# Side-chain changes in a minibinder against a topoisomerase-type zinc finger protein

The target is a DNA topoisomerase type IA zinc finger domain-containing protein from Bacillaceae.

Target sequence: MSDIICPECKTEYYLHHFKLPFKEPGETLRCKCGKELYSYDKGTDDYRLEEVGEYKKRMAALEEERSKYPTCDCGLKMVPRTGPYGNFFGCSKYPKGCKKIVKR

Starting binder sequence: MSEKDFHRLFREVLFIVMTQLPDLDLSYSFTQNEKDNKLWLTKEVRIAARKNGINVSDDEVQMLVRMLQDHIKEIIAKSQ

All structures and effects on binding described here are computational predictions, not laboratory measurements.

## 1. H7R/D25G

H7R/D25G leaves computed binding about level with the starting design, which remains the reference. In the binder's first helix, R7 lies against target F22 and E24 as histidine did, replacing a hydrogen bond to E24 with a salt bridge. Binder loop position 25 only grazes the target with either residue.

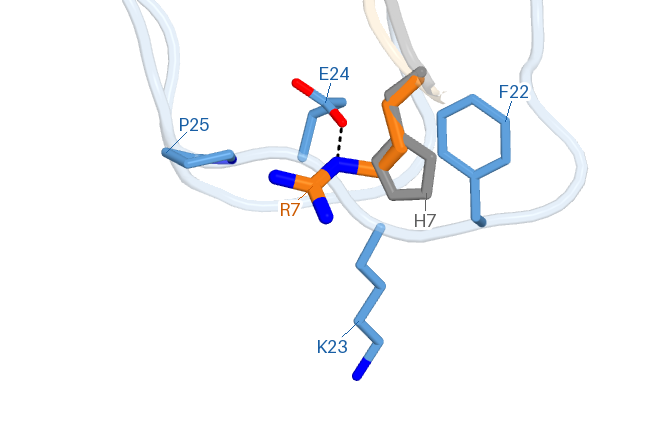
H7R beside target F22 and E24, with the old side chain gray, the new one orange and target residues blue. Dashes in these pictures mark polar contacts in a single prediction; only those that persist from model to model count as bonds in the text.

## 2. R11Y/Q20E/P22E

R11Y/Q20E/P22E is predicted to bind more weakly and is set aside. Binder R11 forms salt bridges with target E24, E27 and D46 and touches L20; tyrosine gives these up and engages only target R48. The new glutamates lose faint contacts with the target helix bearing R58, L62 and R66. Withdrawal from the acidic patch is a plausible cause, though it is not isolated.

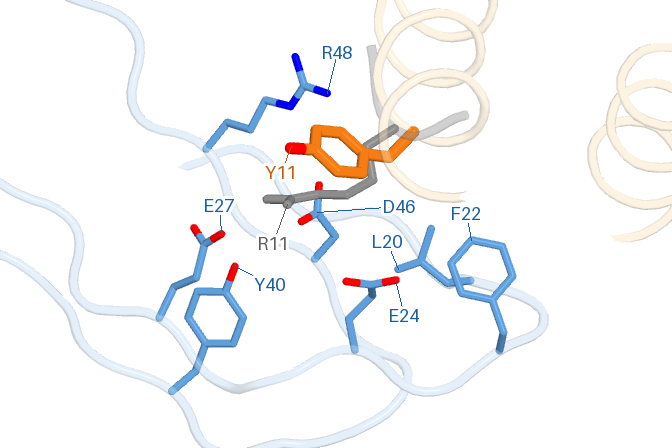
R11Y among target L20, E24, E27, D46 and R48.

## 3. R11K/D23H/Q32N

R11K/D23H/Q32N is predicted to bind more tightly and becomes the reference. Binder K11 retains the salt bridge to target E24, loses those to E27 and D46, and no longer places positive charge close to target R48. Where binder D23 had no stable contact, histidine rests against target M59 and L62 and hydrogen-bonds to the M59 backbone. Binder N32 brushes target Y94 and P95. Both the added helix contact and reduced repulsion may contribute.

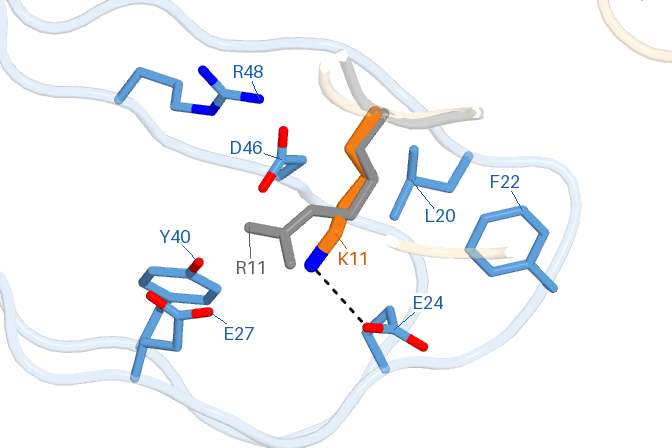
R11K with target L20, E24, E27, D46 and R48.

## 4. K11Q/N33I

K11Q/N33I performs much like the reference in silico and is not kept. Binder Q11 loses the salt bridge to target E24 but still meets L20, D46 and R48. Binder I33 cannot make asparagine's hydrogen bond to target R81. New hydrogen bonds from binder D25 and Y28 to target S92 and the Y94 backbone, respectively, may compensate.

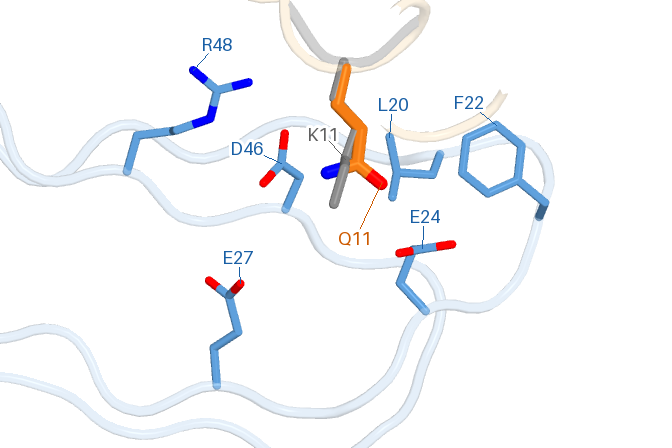
K11Q near target L20, F22, E24 and D46.

## 5. F10Y/I75Y

With F10Y/I75Y, predicted binding is essentially unchanged, and the reference stands. Either ring at binder position 10 covers target L20, P21 and F22, so this hydrophobic loop appears to tolerate the added hydroxyl. Binder position 75 loses only a marginal contact with target K19.

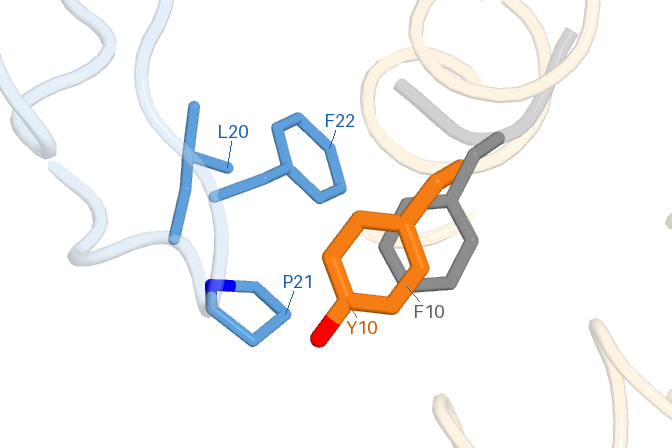
F10Y against target L20, P21 and F22.

## 6. F15Y/Q20L/N33Y

F15Y/Q20L/N33Y is expected to bind about as well as the reference and is not adopted. Binder Y15 stays against target H16, F18 and R48, exchanging contact with R58 for a hydrogen bond to E50. Binder L20 meets target L62 as glutamine did. Binder Y33 lies against target R81 and Y94, moving its hydrogen bond from R81 to the Y94 backbone.

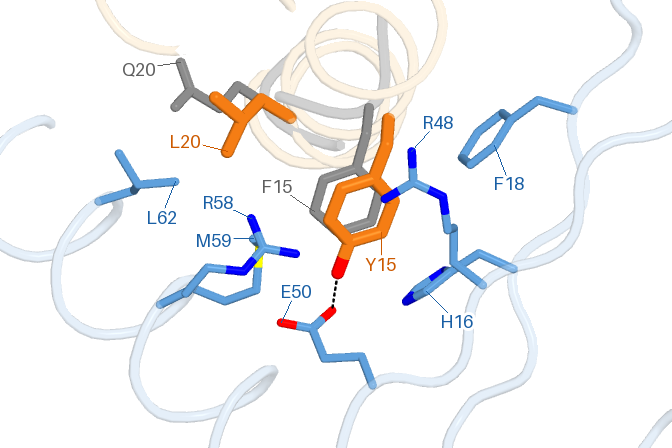
F15Y and Q20L with target H16, F18, E50 and L62.

## 7. F15M/H23D/D36N

Computed binding goes down with F15M/H23D/D36N, so the reference is retained. Binder F15 spans target H16, F18, R48 and R58, whereas methionine reaches only F18. Binder D23 leaves target M59 and L62 for V79, and binder N36 lacks aspartate's salt bridge to target R81. All three sites lose interactions, and their shares of the cost cannot be separated.

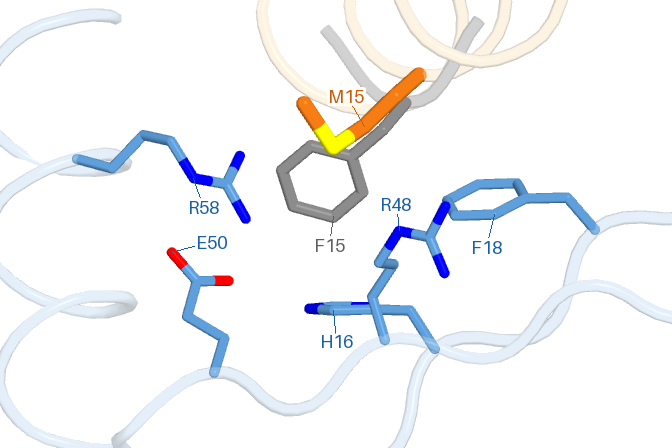
F15M beside target H16, F18, R48 and R58.

## 8. K11R/H71N

K11R/H71N makes no clear difference to modelled binding and is not carried forward. Binder R11 recovers salt bridges to target E27 and D46, with no evident benefit. The smaller binder N71 loses target L20 but preserves the contact with P21 and the hydrogen bond to the K19 backbone.

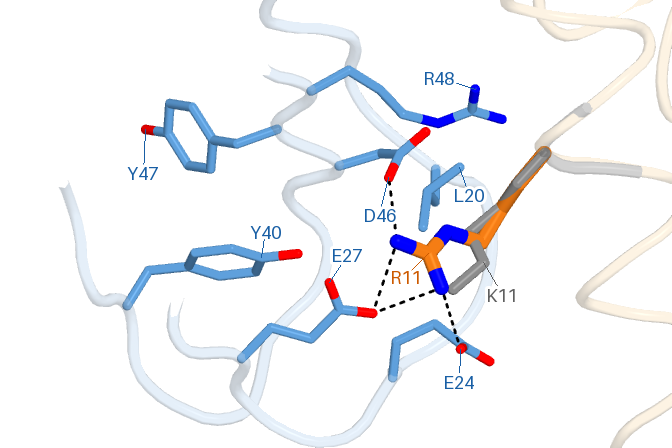
K11R among target E24, E27, D46 and R48.

## 9. K11A/F15L/H71F

K11A/F15L/H71F is about as likely to bind, by the model, and the reference stays. Binder A11 touches only target L20, while binder L15 still reaches target H16, F18 and R48. Binder F71 covers target K19, L20 and P21 without a hydrogen bond. The polar contacts at positions 11 and 71 thus seem dispensable here, although gains elsewhere, including a hydrogen bond from binder H23 to target E63, may mask a cost.

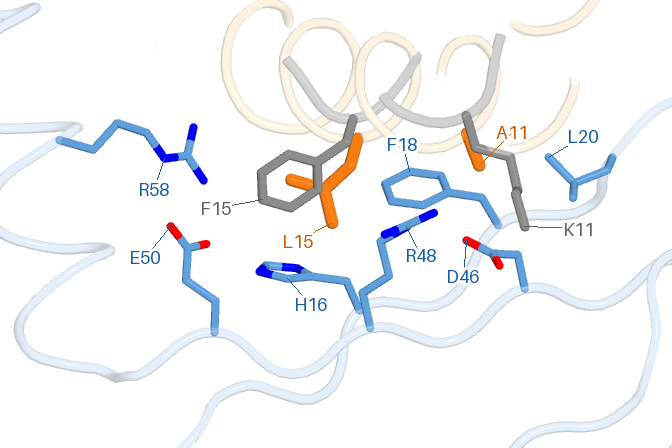
F15L and K11A with target H16, F18, L20 and R48.

## 10. E12N/N33S/H71K

Computed binding holds steady with E12N/N33S/H71K, which is not retained. Binder N12 gains a hydrogen bond to target R48, while the short S33 loses one to target R81. Binder K71 still bonds to the target K19 backbone but leaves L20 and P21. These effects may cancel, or each may be small.

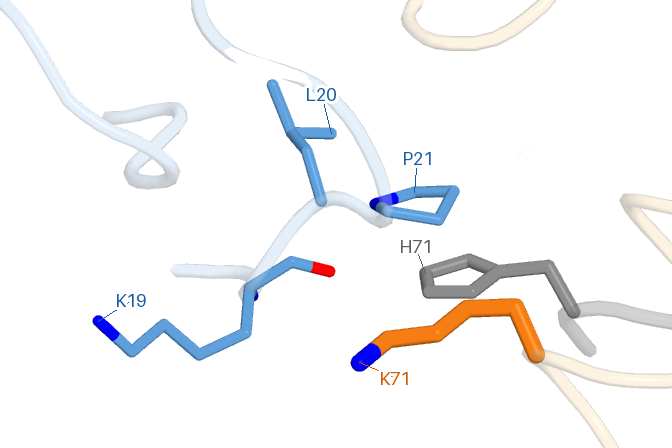
H71K beside target K19, L20 and P21.

## 11. H7W/L14F/H71E

H7W/L14F/H71E is predicted to bind far more weakly and is discarded. Binder W7 touches target F22 but loses E24, and binder E71 keeps only target P21. Binder F14 meets target F18 as leucine did. Larger rings may fit poorly here, and a carboxylate may be costly beside the target's hydrophobic loop, but neither effect is tested alone.

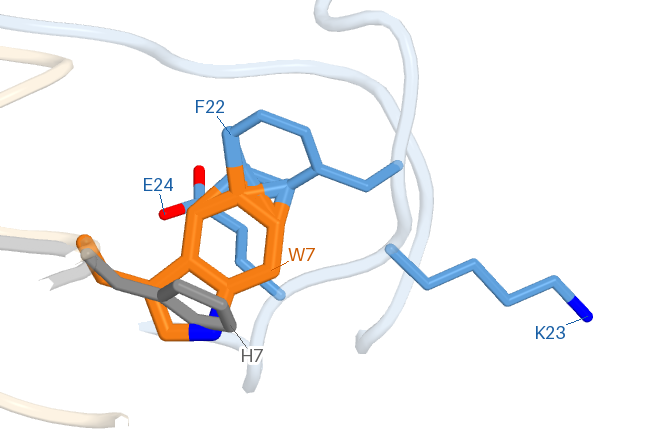
H7W near target F22, K23 and E24.

## 12. K11Y/Y28M

K11Y/Y28M underperforms the reference by a wide margin in silico and is dropped. Binder Y11 contacts target D46 and R48 but loses L20 and the E24 salt bridge. Binder M28 gives up the tyrosine ring's contacts with target K93 and K96. Since alanine and glutamine are tolerated at position 11, ring bulk there or the loss of Y28 is a likelier explanation than lost charge.

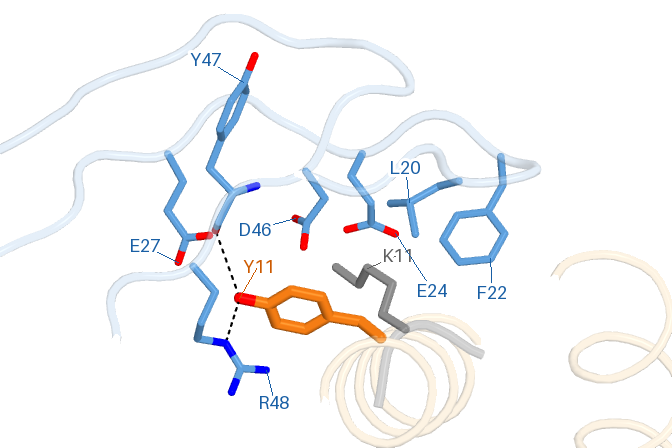
K11Y with target L20, E24, D46 and R48.

## 13. H7M/L14W

H7M/L14W is expected to be a weaker binder, leaving the reference in place. Binder M7 remains against target F22 and E24 without histidine's hydrogen bond, and binder W14 still meets target F18. That bond also disappears in design 9 at no net cost, so its loss seems an incomplete explanation. As in design 11, added bulk at position 14 may matter.

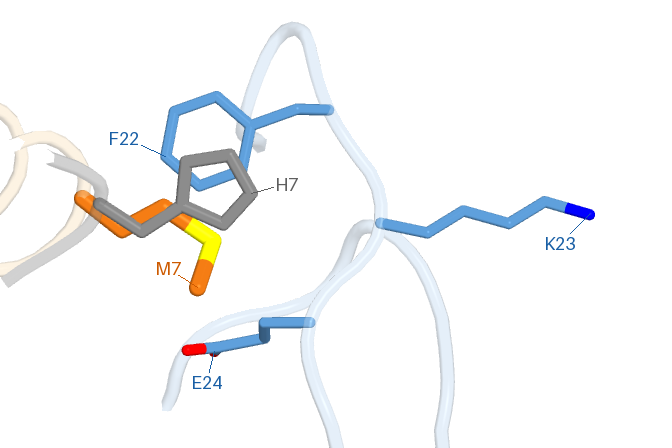
H7M beside target F22, K23 and E24.

## 14. M18V/N32M

M18V/N32M has little effect on predicted binding and is not kept. Binder V18 preserves the contact with target F18 despite its shorter reach. Binder M32 settles against target P95, which asparagine only skimmed, but this nonpolar contact brings no evident advantage.

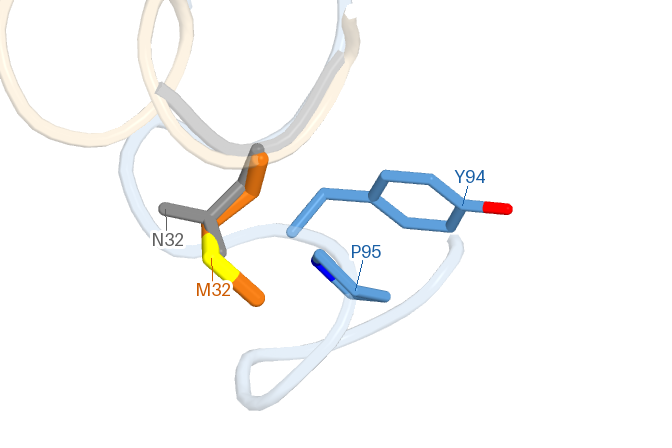
N32M near target Y94 and P95.

## 15. N33H/D36N

Computed binding goes up with N33H/D36N, making it the reference. Binder H33 keeps the hydrogen bond to target R81, lies against that residue and adds a bond to the target Y94 backbone. Binder N36 trades the salt bridge with target R81 for close packing and a hydrogen bond to the T82 backbone. Neutral polar groups may suit this site by engaging both arginine and nearby backbone, although the gain belongs to the pair.

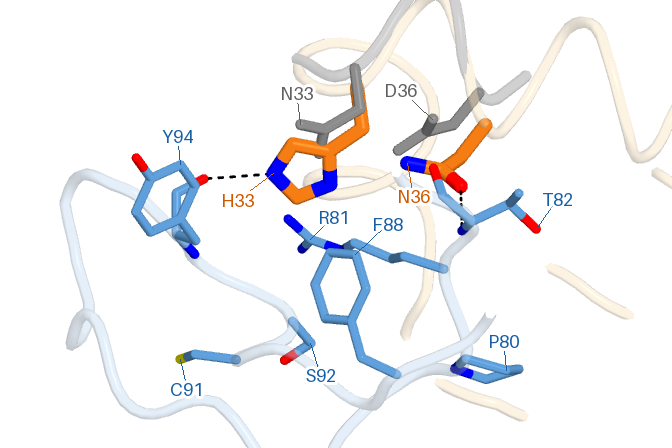
N33H and D36N with target R81, T82 and Y94.

## 16. L24F/H71N

L24F/H71N is expected to be a stronger binder and replaces the reference. Binder L24 contacts only target R66, whereas phenylalanine spreads across L62, E63 and R66 on the target helix. Binder N71 keeps the bond to the target K19 backbone, and binder H23 gains one to target Y55. Because H71N also appears in the neutral design 8, the broad F24 ring is the likelier contributor, though it is not isolated.

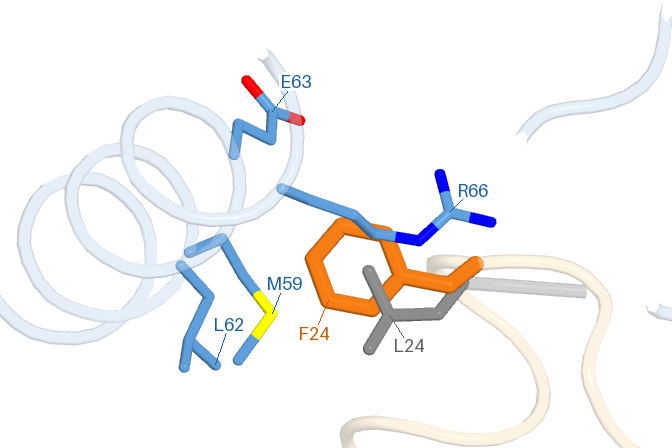
L24F against target M59, L62, E63 and R66.

## 17. D25E/N36K

D25E/N36K is much less likely to bind, by the model, and is rejected. Binder K36 loses the hydrogen bond to the target T82 backbone and brings positive charge close to target R81. Binder E25 gains a salt bridge with target R66 and a contact with V79. Repulsion and lost bonding at position 36 probably outweigh these additions.

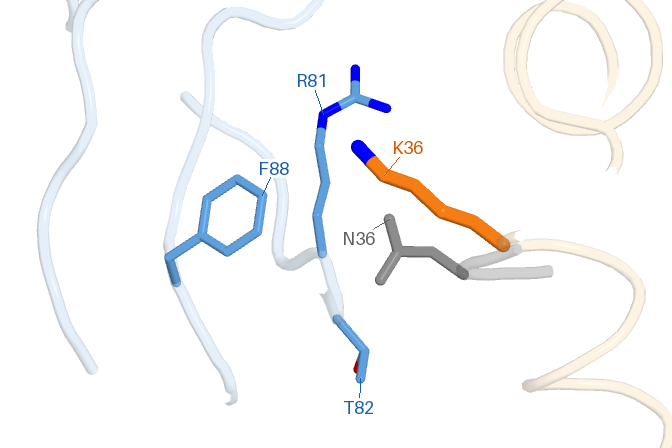
N36K beside target R81, T82 and F88.

## 18. E12R/H33D

Computed binding falls sharply with E12R/H33D, and the reference holds. Binder D33 forms a salt bridge with target R81 but loses histidine's packing there and its bond to the target Y94 backbone. Binder position 12 only grazes target R48, though it now shares that residue's charge. Given the earlier tolerance of serine and isoleucine at position 33, the contacts do not fully explain so large a drop.

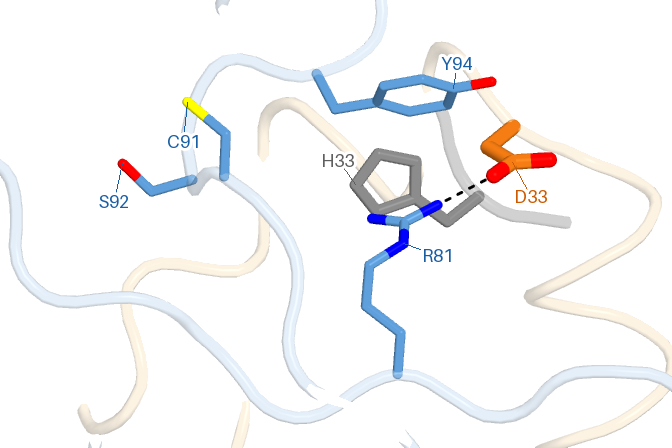
H33D near target R81, S92 and Y94.

## 19. H7F/Y28I/N71R

H7F/Y28I/N71R is predicted to bind much more weakly and is not adopted. Binder F7 still touches target F22 and E24 but cannot donate histidine's hydrogen bond. Binder I28 loses target K93 and K96, while binder R71 keeps the bond to target K19 and leaves P21. The parallel with design 12 suggests that Y28 matters, although other changes accompany its removal both times.

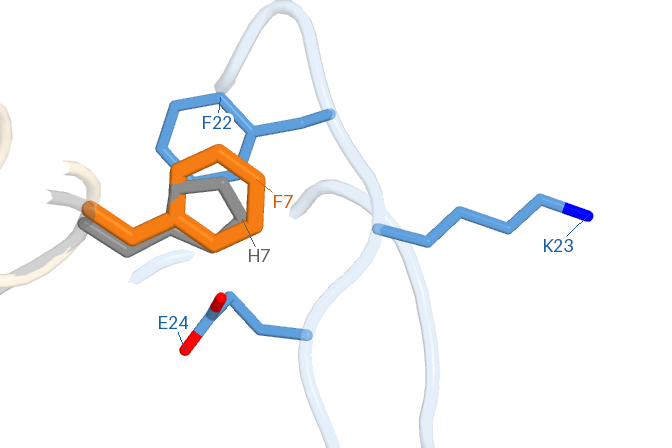
H7F with target F22, K23 and E24.

## Final design and target preferences

Design 16 is the best overall, carrying R11K/D23H/L24F/Q32N/N33H/D36N/H71N relative to the start. It is predicted to bind far more tightly than the starting design, with a confidently modelled interface.

Final binder sequence: MSEKDFHRLFKEVLFIVMTQLPHFDLSYSFTNHEKNNKLWLTKEVRIAARKNGINVSDDEVQMLVRMLQDNIKEIIAKSQ

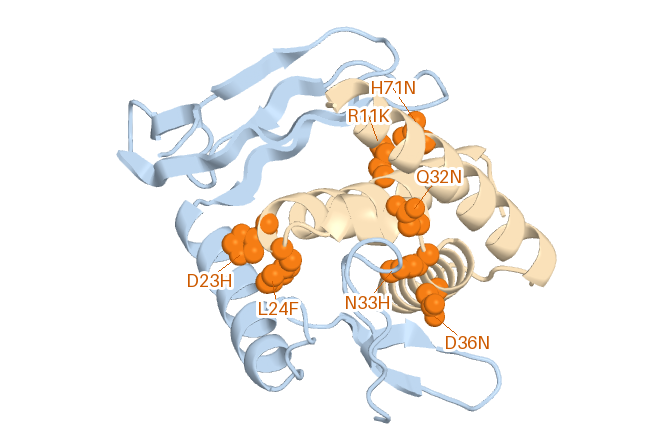
The final complex, with the target pale blue, the binder pale orange and side chains that differ from the start as orange spheres.

Along target residues 16 to 24, the predictions favor a largely hydrophobic face on the binder's first helix: an aromatic ring at 10, leucine at 14, a ring or leucine at 15, and methionine or valine at 18. Histidine or arginine suits binder position 7, beside target F22 and E24. Binder position 11 accepts lysine, arginine, glutamine or alanine, and position 71 accepts asparagine, histidine, lysine or phenylalanine.

The predicted gains accompany fuller contact with two other surfaces. Binder H23 and F24 set rings against the target helix from Y55 to R66. Binder H33 and N36 offer neutral hydrogen-bonding groups to target R81 and the T82 and Y94 backbones, while the retained binder Y28 rests against target K93 and K96.

The predictions disfavor binders with tyrosine at 11, large hydrophobic residues at 7, aromatic rings at 14, no ring at 28, aspartate at 33, lysine at 36, or glutamate or arginine at 71, although each occurs only alongside other changes. Overall, they favor broad packing and hydrogen bonds to the target backbone over additional salt bridges.